Client: An arginine stands in a loop of the site I am looking at, on an EF-hand domain-containing protein from aphid secondary symbionts.

The target sequence is MIVIIYHLNAKNNINKLKGHNLSYNENTRQVIIDGCFVLTSFRQESLNCSLFQYLNKNRDRKLSYDELNDAVFKGRHVELNKVVDAMGFRGDLKRILFSFDTNSITFHPEKLNQVNNLIRLN

My starting nanobody is QVQLQESGGGLVQPGGSLRLSCAASGLTDSINAMGWFRQAPGKEREFVAMIDTAFGETDYADSVKGRFTISRDNGKNTVYLQMDSLKPEDTAVYYCAASRGNPDTFSDESKIDSWGQGTQVTVSS

Here is the predicted structure of the unmutated complex.
């Protein structure tokens, strides 16, 4: 447990009311929160790395399973909820960063900018 | 909680083969990777092999590539390590390991959430 984050109490968090951000360092293959927390990292050319890179290049767009299969999975059987957890996105971060339909996923990291609370990181 | 139970260790001559098994029980739905580490006498525990649950991708330590094969059963709760062409330097206690995190960091021992008790593998003439 790296950081314990509570829901916003506006009176207690006025000096900490700022958005959070997610960045990705392509050289180190690291996902970084707020410029200093390495949330997760990927092996070179792993399928987790390929999936994240595809999602990151296609932010805010609904990506169907068929599109992801053509681009990343290449016929492997994959459960979309499971692969998000495997990339290292769990709990509150998963719910903020991703939206799921029956057979699609949307990656919207800009929504993290709108969260004023401290967030529990993995 | 996840409990891991290893089996299949033993004594074998150089060039021989053994197959280790590891069965996971408990809250297994959260497991994203399973695999094996080993610890030789007087040495640090080291990564051997990993298989992830999402894609079935595998990873191996360089010292065992081409000789060891990790696999997983259809029930997804048991992993196997087939060890062929065994050498005396493969002698160690082999530990099953499971991670709830990103499989790509499985080789980092600090990222492992659950450990088995270990099974001895001895390669001796």
């Amino acid at each position: 447990m790296i950081v314990i984050i509570y829901h916003l109490n506006a009176k207690n968090n006025i000096n900490k009311l700022k958005g959070h951000n997610l960045s990705y360092n392509e050289n180190t293959r690291q996902v970084i929160i707020d410029g200093c927390f390495v949330l997760t990292s990927f092996r070179q050319e792993s399928l987790n790395c390929s999936l994240f890179q595809y999602l990151n290049k296609n932010r805010d767009r609904k990506l169907s399973y068929d599109e992801l299969n053509d681009a990343v999975f290449k016929g492997r059987h994959v459960e979309l909820n499971k692969v998000v957890d495997a990339m290292g996105f769990r709990g509150d971060l998963k719910r903020i960063l991703f939206s799921f339909d029956t057979n699609s996923i949307t990656f919207h990291p800009e929504k993290l900018n709108q969260v004023n609370n401290l967030i529990r990181l993995n | 909680q996840v409990q891991l139970q290893e089996s299949g260790g033993g004594l074998v001559q150089p060039g021989g083969s053994l197959r280790l098994s590891c069965a996971a029980s408990g809250l297994t739905d959260s497991i994203n990777a399973m695999g094996w580490f080993r610890q030789a006498p007087g040495k640090e525990r080291e990564f051997v092999a990993m298989i992830d649950t999402a894609f079935g991708e595998t990873d191996y330590a360089d010292s065992v590539k081409g000789r060891f094969t990790i696999s997983r059963d259809n029930g997804k709760n048991t992993v196997y390590l087939q060890m062929d062409s065994l050498k005396p330097e493969d002698t160690a206690v082999y530990y099953c390991a499971a991670s709830r995190g990103n499989p790509d960091t499985f080789s980092d021992e600090s990222k492992i959430d659950s450990w088995g008790q270990g099974t001895q593998v001895t390669v001796s003439s």

Consultant: That is target R43, numbering each chain sequentially rather than by an antibody scheme. Every structure and binding effect I describe is computed, and none is measured.

Client: The starting design is the current lead. What does N32Y+T53S do to it?

Consultant: Predicted binding is about the same. Binder N32 in CDR1 and T53 in CDR2 both hydrogen-bond to target K82. Those bonds go, as does one from binder I31, but Y32 lies against target D85, A86 and R90. The broader packing may offset the loss. Neither substitution is kept.

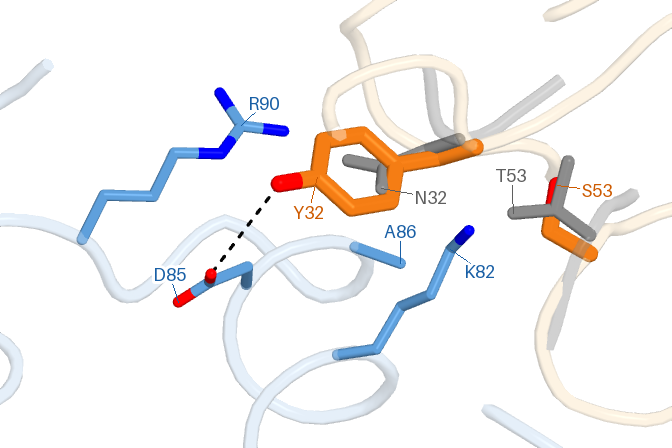
N32Y+T53S near target K82, D85, A86 and R90, with old side chains gray, new ones orange and target residues blue. These views use one predicted model apiece and draw its polar contacts as dashes; the text counts only contacts that most of the models share.

Client: And N102M+D104I, in CDR3?

Consultant: The modelled interaction gets much weaker. Binder N102 hydrogen-bonds to target T40, N48 and the S41 backbone, while D104 forms a salt bridge with R43 and a hydrogen bond to S46. Hydrophobic replacements cannot supply that chemistry, which may be why no reliable pose emerges.

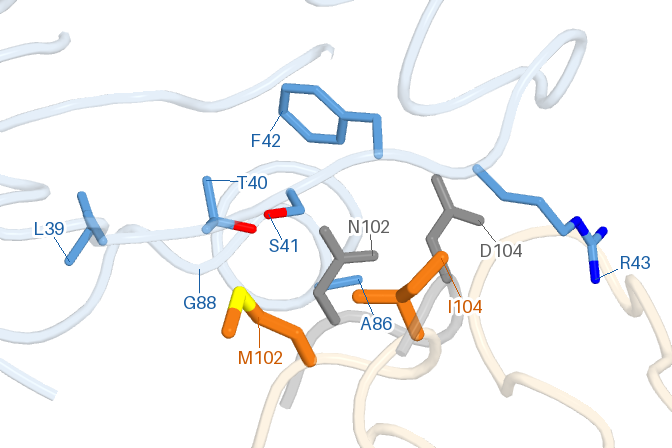
N102M+D104I beside target T40, S41, F42 and R43.

Client: What about F55L+N102W?

Consultant: This is expected to reduce affinity sharply. Binder F55 in CDR2 nestles among target L47, N48, F73, R76, V78 and V83. Leucine offers less surface, and tryptophan puts bulk into N102's polar niche. With the placement uncertain, I cannot divide the blame.

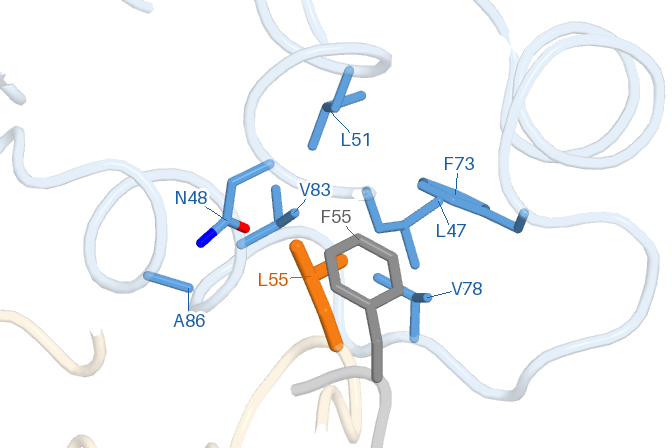
F55L among target L47, F73, V78 and V83.

Client: How does S30T+D104E fare?

Consultant: Predicted binding is far weaker, with no dependable pose. Binder S30 has no lasting target contact, so suspicion falls on D104E. Glutamate keeps the charge, but its extra carbon may misalign it with target R43 and S46.

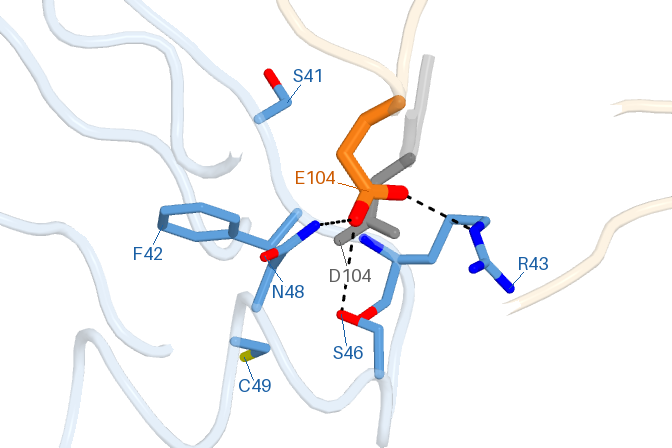
D104E near target F42, R43 and S46.

Client: Take F55V+P103L.

Consultant: It is predicted to diminish binding greatly. Valine has less reach toward target L47 and V78, and replacing binder P103, which rests on target A86, may loosen CDR3. Both are inferences, since the complex is not convincingly placed.

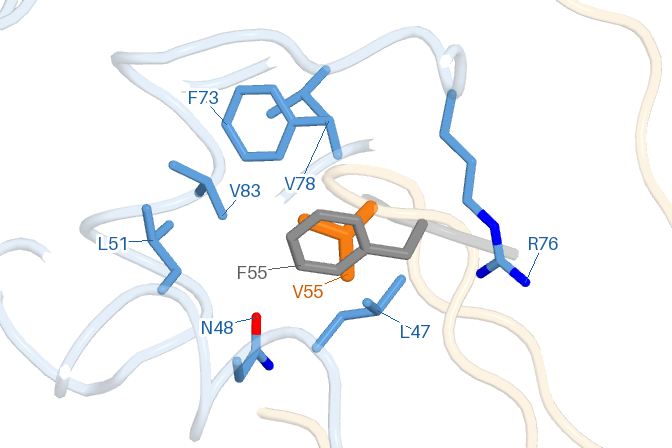
F55V facing target L47, F73, V78 and V83.

Client: And two tyrosines, S30Y+N32Y?

Consultant: Expected affinity hardly moves. Binder Y30 finds no steady partner. Y32 trades the asparagine's bond to target K82 for one to D85, and packs against K82, D85, A86 and R90. Nearby contacts shift too, without net benefit, so the current lead stays.

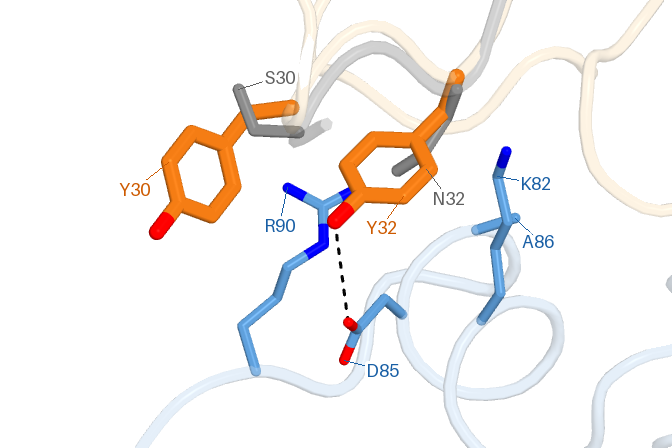
S30Y+N32Y with target K82, D85, A86 and R90.

Client: What happens with S30N+F55K?

Consultant: The modelled interaction weakens drastically, leaving no trustworthy pose. Binder position 30 has no steady contact to lose. Lysine at 55 would bring positive charge to a largely hydrophobic patch beside target R76, plausibly a poor match.

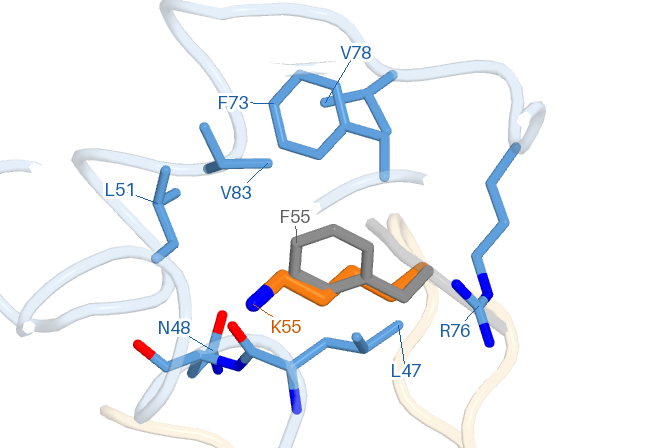
F55K, laid onto the earlier design's pose, near target L47, F73, R76 and V78.

Client: And P103S+D104Y?

Consultant: Predicted binding drops steeply. The binder gives up both the rigid proline against target A86 and the carboxylate paired with R43. Either loss could matter, and the pose is too uncertain to say which.

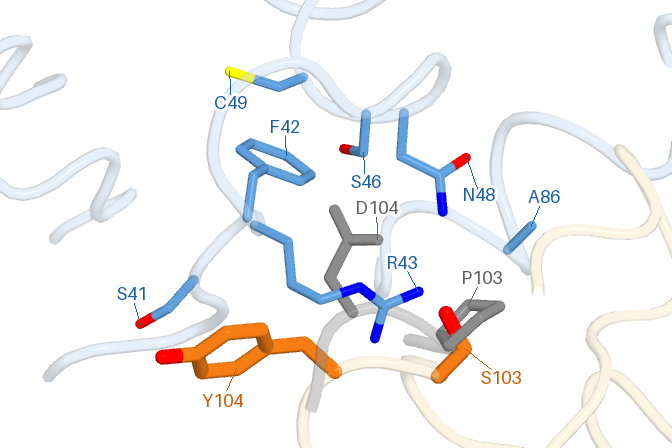
P103S+D104Y near target R43, S46 and A86.

Client: How about D29S+D104E?

Consultant: That is expected to reduce affinity severely, with no settled binding mode. Binder D29 bonds to target K82 through its backbone, which serine retains. Glutamate at 104 now accompanies a large loss with different partners, suggesting that charge alone is not enough.

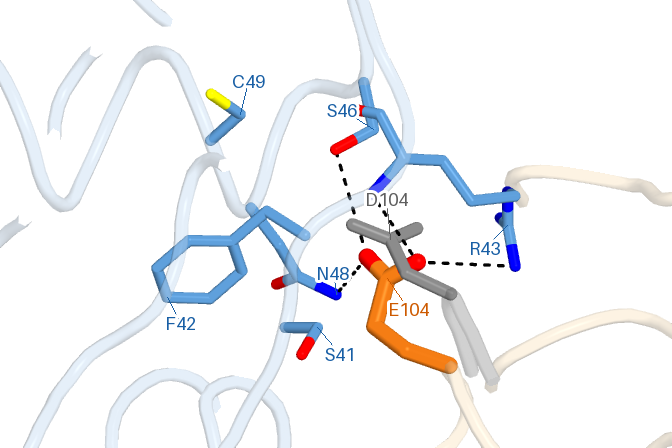
D104E beside target S41, R43, S46 and N48.

Client: What of M50Y+D104Q?

Consultant: Predicted binding is much weaker, and no clear pose forms. Binder M50 only grazes target R43, so a tyrosine might crowd it. Glutamine at 104 can hydrogen-bond, but it is longer than aspartate and cannot form the salt bridge.

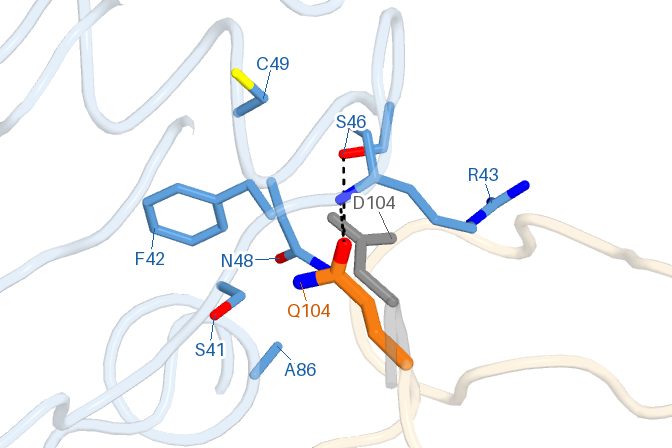
D104Q near target F42, R43 and S46.

Client: What does the round with N32Y+G56D show?

Consultant: The modelled interaction gets stronger, and this becomes the current lead. Binder Y32 gives up the bond to target K82, bonds to D85 and packs on D85, A86 and R90. D56, like the glycine, makes no steady contact. N32Y brings no net gain in its earlier pairings, so D56 may contribute, but the contacts do not show how.

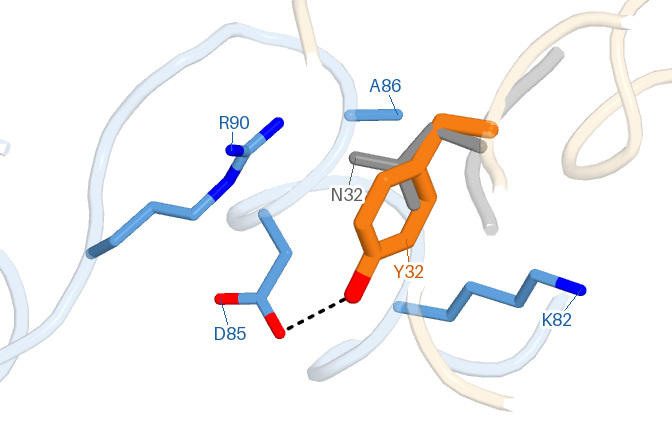
N32Y against target K82, D85, A86 and R90.

Client: From there, A54V+F55N?

Consultant: It is predicted to boost binding greatly, and both substitutions join the current lead. Binder V54 extends alanine's packing on target V83 to K82. N55 keeps the contact with L47 and the backbone hydrogen bond to R76, while shedding the ring's other packing. Y32 also loses its bond to D85. Valine may fit the helix more snugly, but the contacts hardly explain so large a gain, and neither substitution is tested alone. Evidently the aromatic ring is dispensable in this pairing.

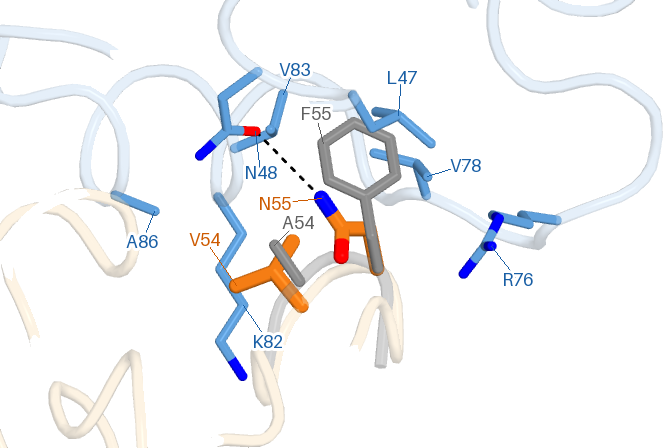
A54V+F55N near target L47, R76, K82 and V83.

Client: And R100K+G101A?

Consultant: Predicted binding is essentially unchanged, so neither is carried forward. Binder position 100 bonds to target R90 through its backbone, which lysine does equally well. Alanine at 101, like glycine, merely brushes A86 and R90. Binder N102 picks up a bond to N48 without evident benefit.

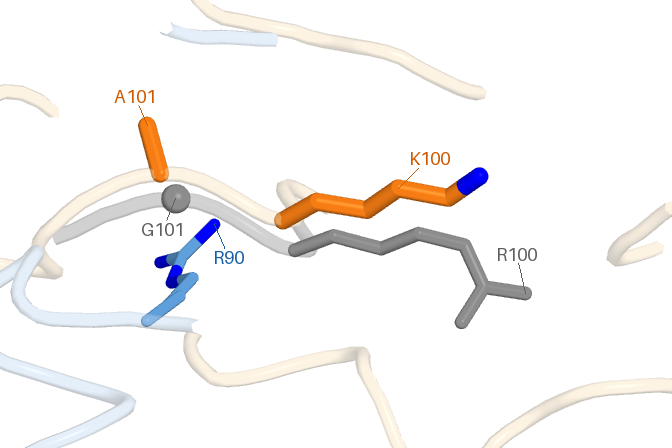
R100K+G101A beside target R90.

Client: What about D52E+D56S?

Consultant: The modelled interaction gets far weaker. Binder D52 only skims target N48, whereas E52 bonds to it and forms a salt bridge with R43. Meanwhile S56 loses aspartate's faint contact with R76, and binder Y32 comes off K82. Perhaps R43 is already well served by acids, or the charge at 56 matters. Added contacts do not guarantee a better prediction.

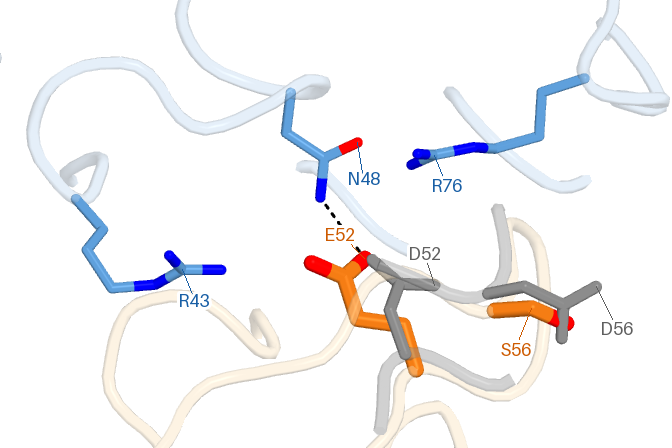
D52E+D56S near target R43, N48 and R76.

Client: How does V54Y+N102V compare?

Consultant: It is expected to reduce affinity considerably. Binder Y54 adds target V78 to its packing, but V102 merely rests on A86, losing the bonds to T40 and S41 and the contact with M87. Binder D104 loses its salt bridge to R43, and new bonds from G101 and D104 apparently do not compensate. Disruption around CDR3 seems the likelier cause.

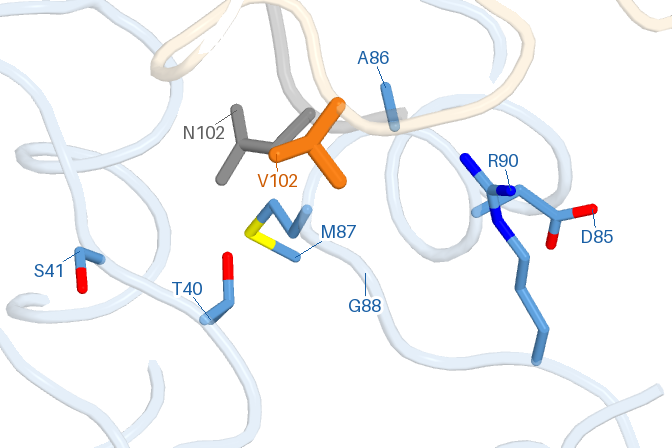
N102V near target T40, S41, A86 and M87.

Client: And Y32D+N102L?

Consultant: Predicted binding is far weaker, without a credible pose. Aspartate removes the binder's ring from target K82, D85, A86 and R90, and might repel D85. Leucine at 102 cannot make the side-chain bonds to T40 and S41. Both could contribute.

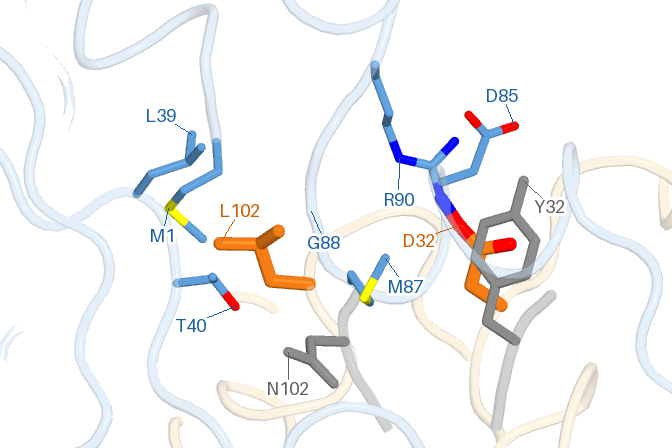
Y32D+N102L near target T40, D85, M87 and R90.

Client: Which design is best overall?

Consultant: The one carrying N32Y+A54V+F55N+G56D. Its predicted binding is far stronger than the starting design's, and its interface is modelled with confidence.

Its sequence is QVQLQESGGGLVQPGGSLRLSCAASGLTDSIYAMGWFRQAPGKEREFVAMIDTVNDETDYADSVKGRFTISRDNGKNTVYLQMDSLKPEDTAVYYCAASRGNPDTFSDESKIDSWGQGTQVTVSS

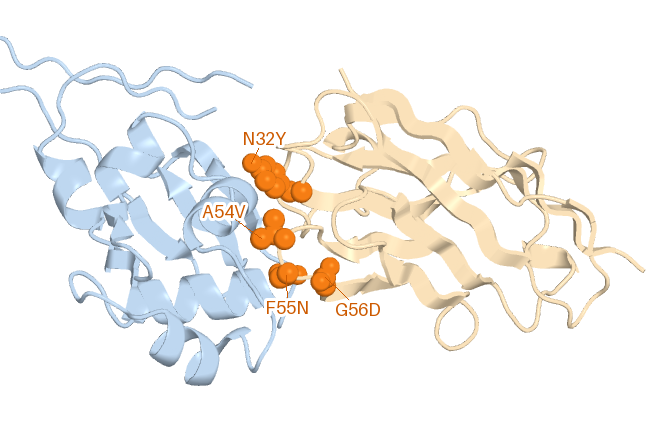
The final complex, with the target pale blue, the binder pale orange and side chains that differ from the start as orange spheres.

Client: So what does this target want from a binder?

Consultant: The predictions favor acids around target R43: binder E57, D59 and the short D104, which also bonds to S46. They favor asparagine at 102 for target T40 and S41, proline at 103 against A86, and a backbone bond from position 100 to R90, with arginine or lysine there.

Along the target's K82 to M87 helix, they favor binder Y32 and a compact hydrophobic V54. These go with N55, beside target L47 and R76, and with D56. The gains come in pairs, so keep the partners together.

The predictions argue against hydrophobic side chains at 102, longer or uncharged ones at 104, and D52E+D56S. Leucine, valine and lysine at 55 also appear only in much weaker predicted binders, though always alongside another substitution.